Designing a minibinder against an Immunity protein 40 domain-containing protein

The starting design is a 93-residue minibinder set against an Immunity protein 40 domain-containing protein from Euryarchaeota.

Target sequence: MNRKYGFPSYFPEILLEKAVDLKEIGIYNYAWKSDESIATVEFLANNGFIILGGDVFSLNNEVIESTGDSWYFESENIREKATIDESKEQAVSYIEKYAKKNTDEEYIYSIVFEASK

Starting design: MKKKKFTKARARFAVYRILFQAKNPDPEVPPEELVKDLIRYVKGFLEYVLDEDLEDPDVLFFKEIYEELEELREDFDEEKLEEVLEKLRKYLE

Computed backbone of the complex, before any changes:
């Protein structure tokens, strides 16, 4: 399976198989439902990527729409050993909170990331 | 329309989002369509800026980017697109 949008070649196929490709709405990225998006965040962070933020979309009857909601990693201080972990924790916290608050619809989450090195 | 306080972190994420999109485009999408998609991102960002922040230098930067992308949508030029992307990269430095 070919990884697109800058995802590493070793990105897990099981997660990629569950991805929603956002190309149909002009976005060159993948999105996942909450559990898989958290797994994606954790995988990327564990492999040296900073989680810069992400966007929330609704997925109802196979129709993808932007919610306008997003999160972005904020760090005003240099924390040498924890920057990737902090970015992971902020992403996971946002997704968990969003999913708990909005149980009436299905949401998917895209992730913007960057190699730390 | 729900306006949001402008912050440097929000602006940096908007640039990261744009560059992420442009760096790894779907190969089946022609570059002219990429310009339209980038305009959507910049326009969306600008629509949420508070009136009191409209003269902020970072906001003015995004307005310039928007205008350059609109020119590219009307008259596409791959070299000019790369110049816009380079301005975005330098914004992050």

The binder's first helix lies across the target's strands, with F13 on target L52, G53, G54, Y72 and V112, F20 on target N29, V112 and F113, and R17 in a salt bridge with target D55. The following loop meets target K4 and K23 and, together with the second helix, surrounds target Y28.

All structures and outcomes here come from a computational model, so they are plausible but experimentally untested. Each candidate makes substitutions in the template, the best design so far, and is compared with it.

Candidate 1. What do R17N and D26K do together? Prediction: The pair is neutral, and the template stays. N17 trades the salt bridge to target D55 for a hydrogen bond and packing on target V112. K26 gives up salt bridges to target K4 and K23 and rests on target Y5. Binder E28 also loses its salt bridge, while binder R40 bonds to the backbone of target I25. Gains may offset losses.

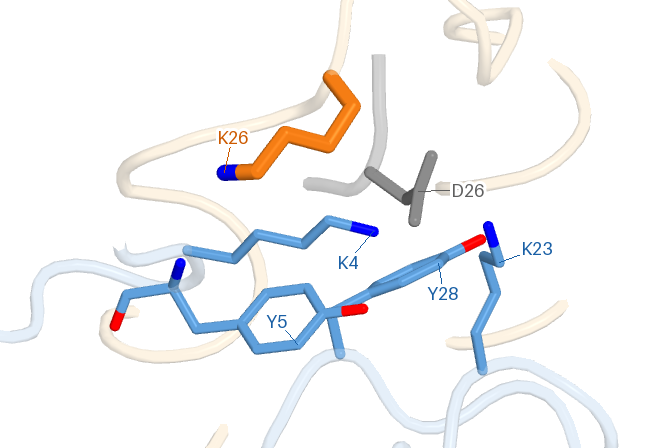
D26K near target K4, Y5, K23 and Y28, with the old side chain gray, the new one orange and target residues blue. The close-ups each come from a single predicted structure, whose polar contacts are dashed; the text counts only contacts that most of the models share.

Candidate 2. How does Q21N, in the first helix, fare? Prediction: It is beneficial and becomes the template. The shorter amide keeps its packing and backbone hydrogen bond with target Y28 but loses the bond to target G26. That loss offers no obvious explanation for the gain.

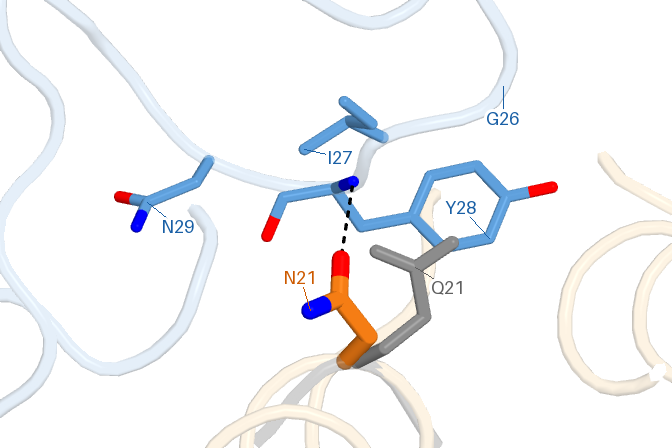
Q21N beside target G26, I27, Y28 and N29.

Candidate 3. What follows from adding a hydroxyl with F13Y? Prediction: The modelled interaction gets stronger, and Y13 is carried forward. The ring keeps its packing and adds hydrogen bonds to target D55 and the backbone of target G54. Tyrosine seems to suit a flat, glycine-rich surface with a polar edge.

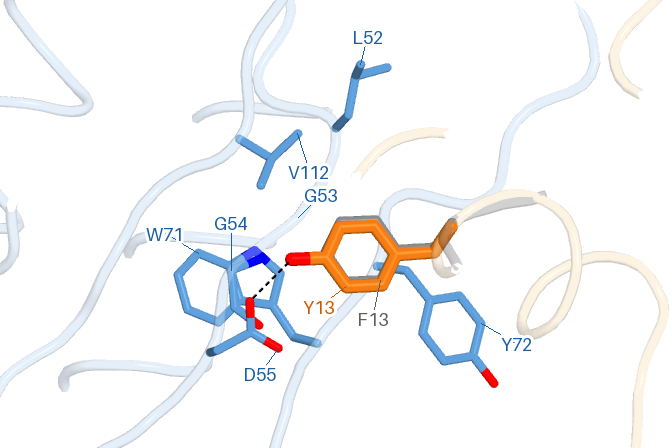
F13Y against target L52, G53, G54, D55, Y72 and V112.

Candidate 4. What is the effect of F6I, D37N and Y48R? Prediction: The candidate scores above the template and replaces it. Binder position 6 has no lasting contact either way, and position 48 still only grazes target G68. N37 keeps the hydrogen bond to target Y28 and packing on target G26, but stops packing on Y28. The contacts reveal no cause, and no single substitution can be credited.

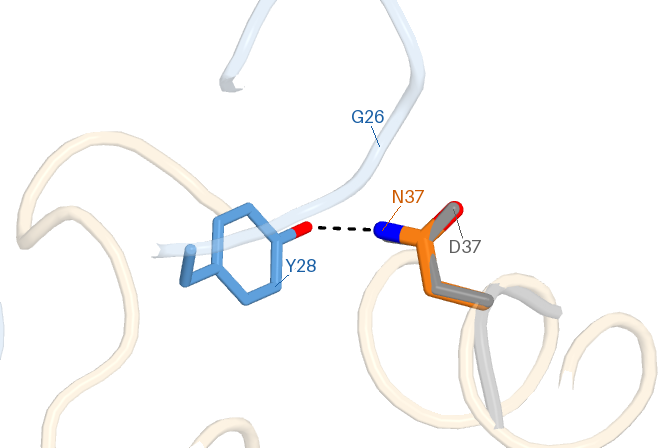
D37N beside target G26 and Y28.

Candidate 5. What happens with F20I? Prediction: It is strongly deleterious and is dropped. Phenylalanine packs on target N29, V112 and F113, whereas isoleucine merely brushes target L52, V112 and F113. The smaller, branched side chain probably underfills the site.

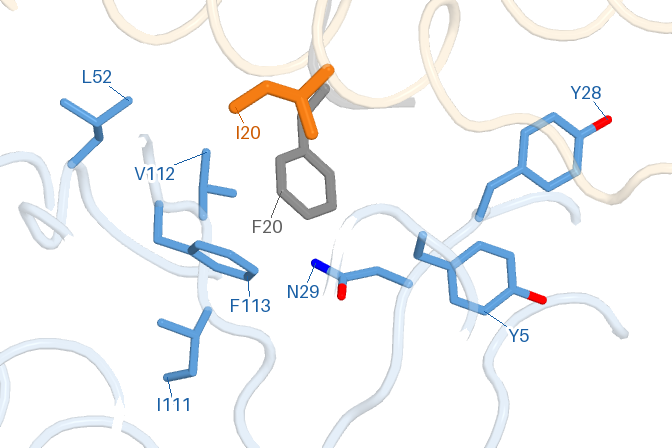
F20I among target Y5, N29, L52, V112 and F113.

Candidate 6. How does the longer side chain of A9M fare? Prediction: The effect is neutral, so A9 stays. Methionine packs on target Y72 just as alanine does, and its extra length finds no new partner.

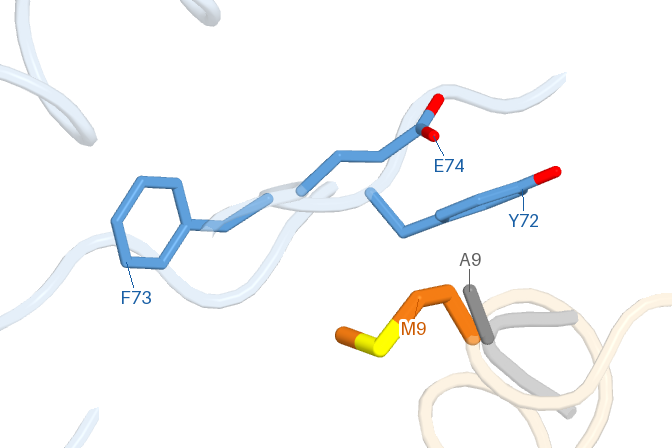
A9M near target Y72, F73 and E74.

Candidate 7. What comes of R10I, R17N and Y41I? Prediction: The modelled interaction gets weaker, and the template is retained. I10 still packs on target Y72, but N17 loses the salt bridge to target D55 and I41 leaves target I27. Either loss could matter, although R17N also appears in neutral candidate 1, where it manages a hydrogen bond to D55.

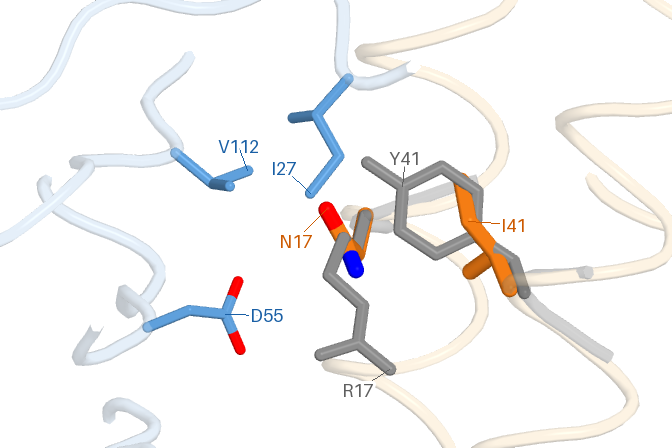
R17N and Y41I with target I27, D55 and V112.

Candidate 8. What does the larger ring of F20W do? Prediction: It scores far below the template and is discarded. Tryptophan keeps the old partners, adds target Y5 and F7, and hydrogen-bonds to the backbone of target Y28. These contacts do not explain the drop, though the bulkier ring may fit the site poorly.

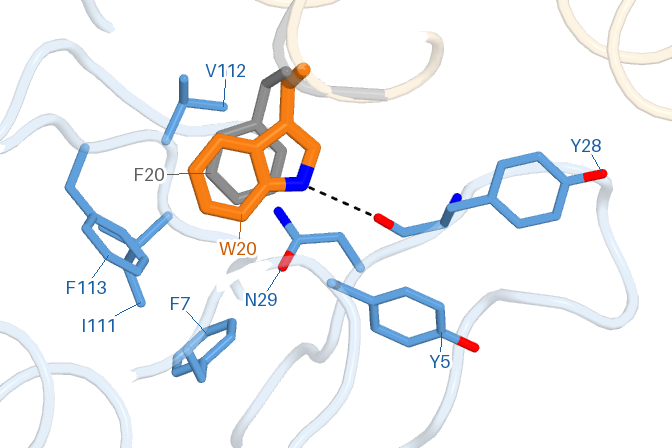
F20W among target Y5, F7, Y28, N29, V112 and F113.

Candidate 9. What changes with D26E in the loop? Prediction: It is deleterious, so D26 remains. Glutamate keeps the salt bridges to target K4 and K23 and hydrogen-bonds to target Y5, but comes close to the negative charge of target D21. Binder N24 and L34 also lose packing on target G6 and Y28, respectively. Repulsion and a shifted loop may both contribute.

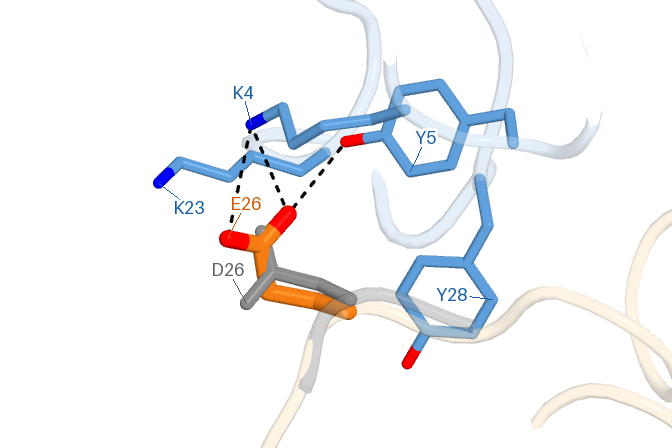
D26E near target K4, Y5, K23 and Y28.

Candidate 10. How does adding a hydroxyl with F20Y turn out? Prediction: The modelled interaction gets much weaker, and F20 stays. Tyrosine preserves the packing and adds a hydrogen bond to the backbone of target Y5, so the contacts give no clear cause. With isoleucine and tryptophan also faring badly, the site appears closely matched to phenylalanine's size and nonpolar ring.

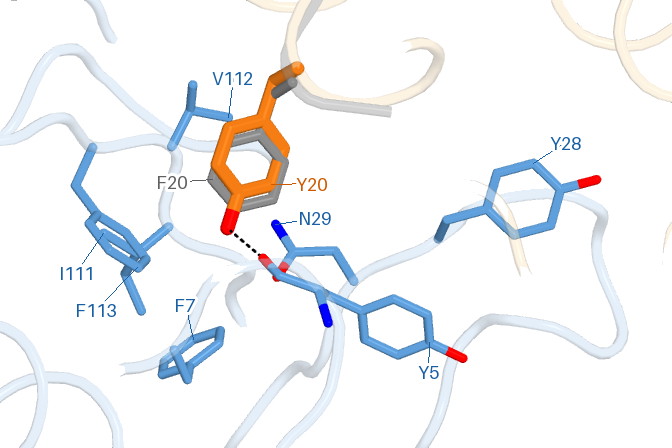
F20Y among target Y5, F7, Y28, N29, V112 and F113.

Candidate 11. What do Y13W, P25S and V29T do together? Prediction: They score below the template and are not kept. W13 still covers the strands but loses the hydrogen bonds to target G54 and D55. S25 and T29 stay on target Y28, with T29 adding a hydrogen bond, while binder D26 loses its salt bridge to target K4. The missing tyrosine hydroxyl is a plausible cause, as is a looser loop without proline.

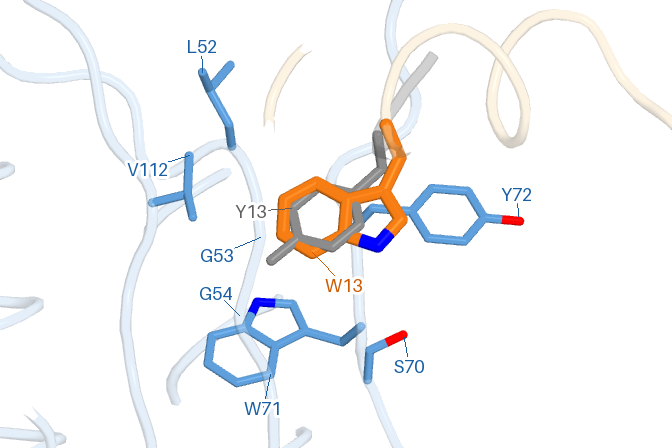
Y13W against target L52, G53, G54, Y72 and V112.

Candidate 12. What results from F20L, N24A and D26E? Prediction: The combination is strongly deleterious and is dropped. L20 makes only glancing contacts, A24 leaves target Y5 and G6, and E26 has no salt bridge to target K23. Binder Y16 gains a hydrogen bond to target E114. Earlier candidates cast suspicion on both D26E and the loss of F20, but their shares cannot be separated.

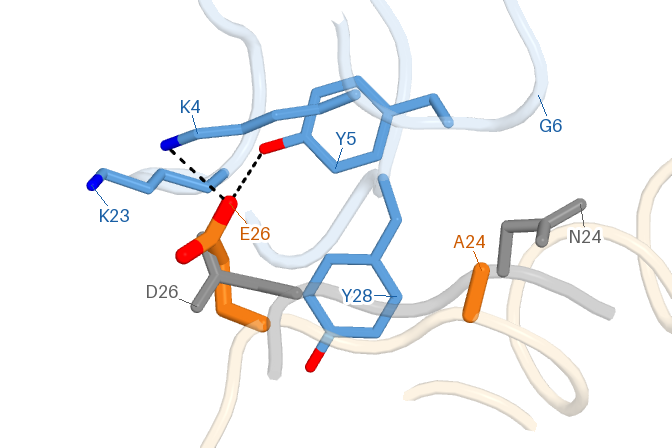
D26E and N24A near target K4, Y5, G6, K23 and Y28.

Candidate 13. How do R10L and E33F fare? Prediction: The modelled interaction gets weaker, leaving the template in place. L10 packs on target Y72 as arginine does, and position 33 still only skims target Y28, while binder V29 loses its packing there. The contacts explain little, although both substitutions put hydrophobic groups where charges may be better solvated.

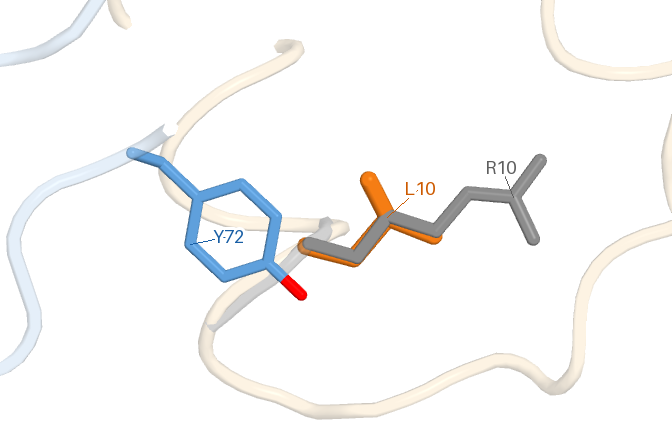
R10L beside target Y72.

Candidate 14. What is the effect of Y13F with N37Y? Prediction: The pair scores far below the template and is discarded. F13 gives up the hydrogen bonds to target G54 and D55, reversing candidate 3. Y37 packs on target G26 and Y28 but loses the hydrogen bond to Y28. Both polar losses may count.

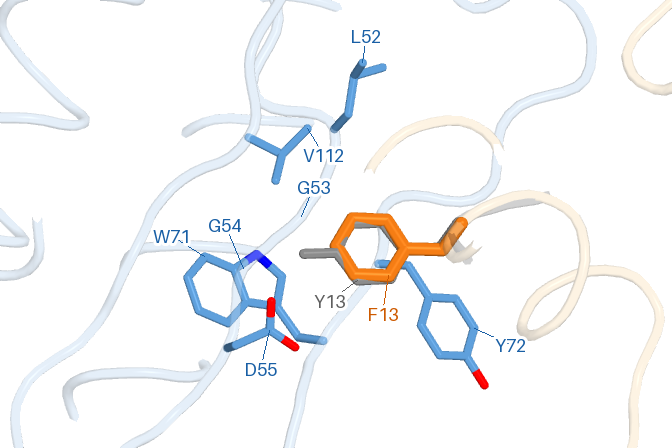
Y13F against target L52, G53, G54, D55, Y72 and V112.

Candidate 15. What happens with R17G and L34F? Prediction: Together they are strongly deleterious, and neither is kept. G17 loses the salt bridge to target D55, and glycine tends to destabilize helices. F34 still packs on target Y28, but binder D26 and Y41 lose packing on target Y28 and I27, respectively. Either substitution could be responsible.

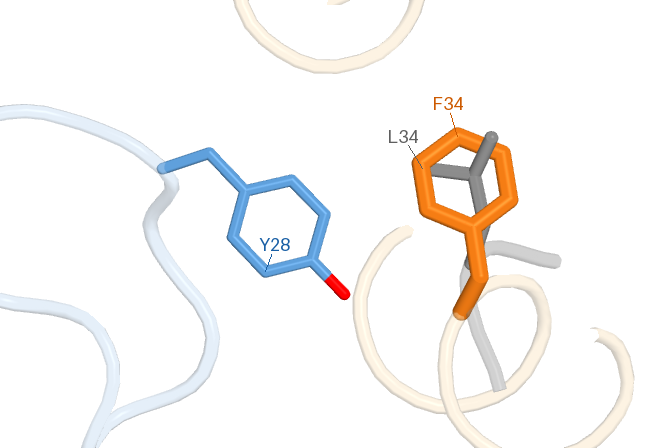
L34F beside target Y28.

Candidate 16. What do A9F and N21M do together? Prediction: The candidate scores above the template and takes its place. F9 reaches beyond target Y72 to E74, S75 and E76. M21 exchanges a backbone hydrogen bond for packing on target I27 as well as Y28, while binder Y41 leaves I27. Binder K8 gains a salt bridge to target E76, and binder R12 bonds to the backbone of target F73 and S75. Wider coverage of this loop may help, but neither substitution is tested alone.

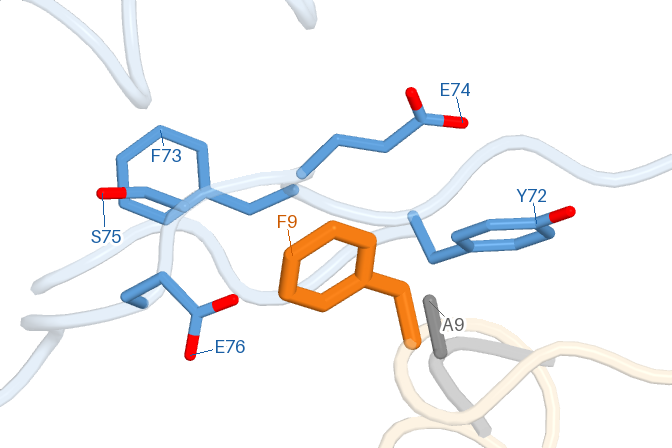
A9F against target Y72, F73, E74, S75 and E76.

Candidate 16 is the best design overall. It carries F6I, A9F, F13Y, Q21M, D37N and Y48R, scores far above the starting design, and has a confidently predicted interface.

Final design: MKKKKITKFRARYAVYRILFMAKNPDPEVPPEELVKNLIRYVKGFLERVLDEDLEDPDVLFFKEIYEELEELREDFDEEKLEEVLEKLRKYLE

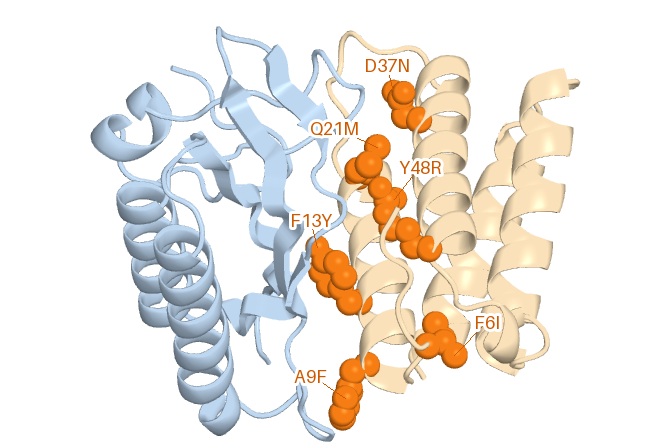
The final complex, with the target pale blue, the binder pale orange and side chains that differ from the start as orange spheres.

For this target, the predictions favor a first helix anchored by two aromatic residues. Binder position 13 does best with tyrosine, which covers target L52 through G54 and hydrogen-bonds to G54 and D55. Position 20 needs phenylalanine against target N29, V112 and F113, since smaller, larger and more polar replacements all score far lower.

Around these anchors, the predictions favor aspartate over glutamate at binder position 26, facing target K4 and K23. Evidence from combined substitutions more tentatively supports phenylalanine at 9 on the target's E74 loop, arginine at 10 on Y72 and at 17 opposite D55, methionine at 21 on I27 and Y28, and asparagine at 37 bonded to Y28. They argue against replacing F20, removing the Y13 hydroxyl, or assuming that extra contacts alone make a better design.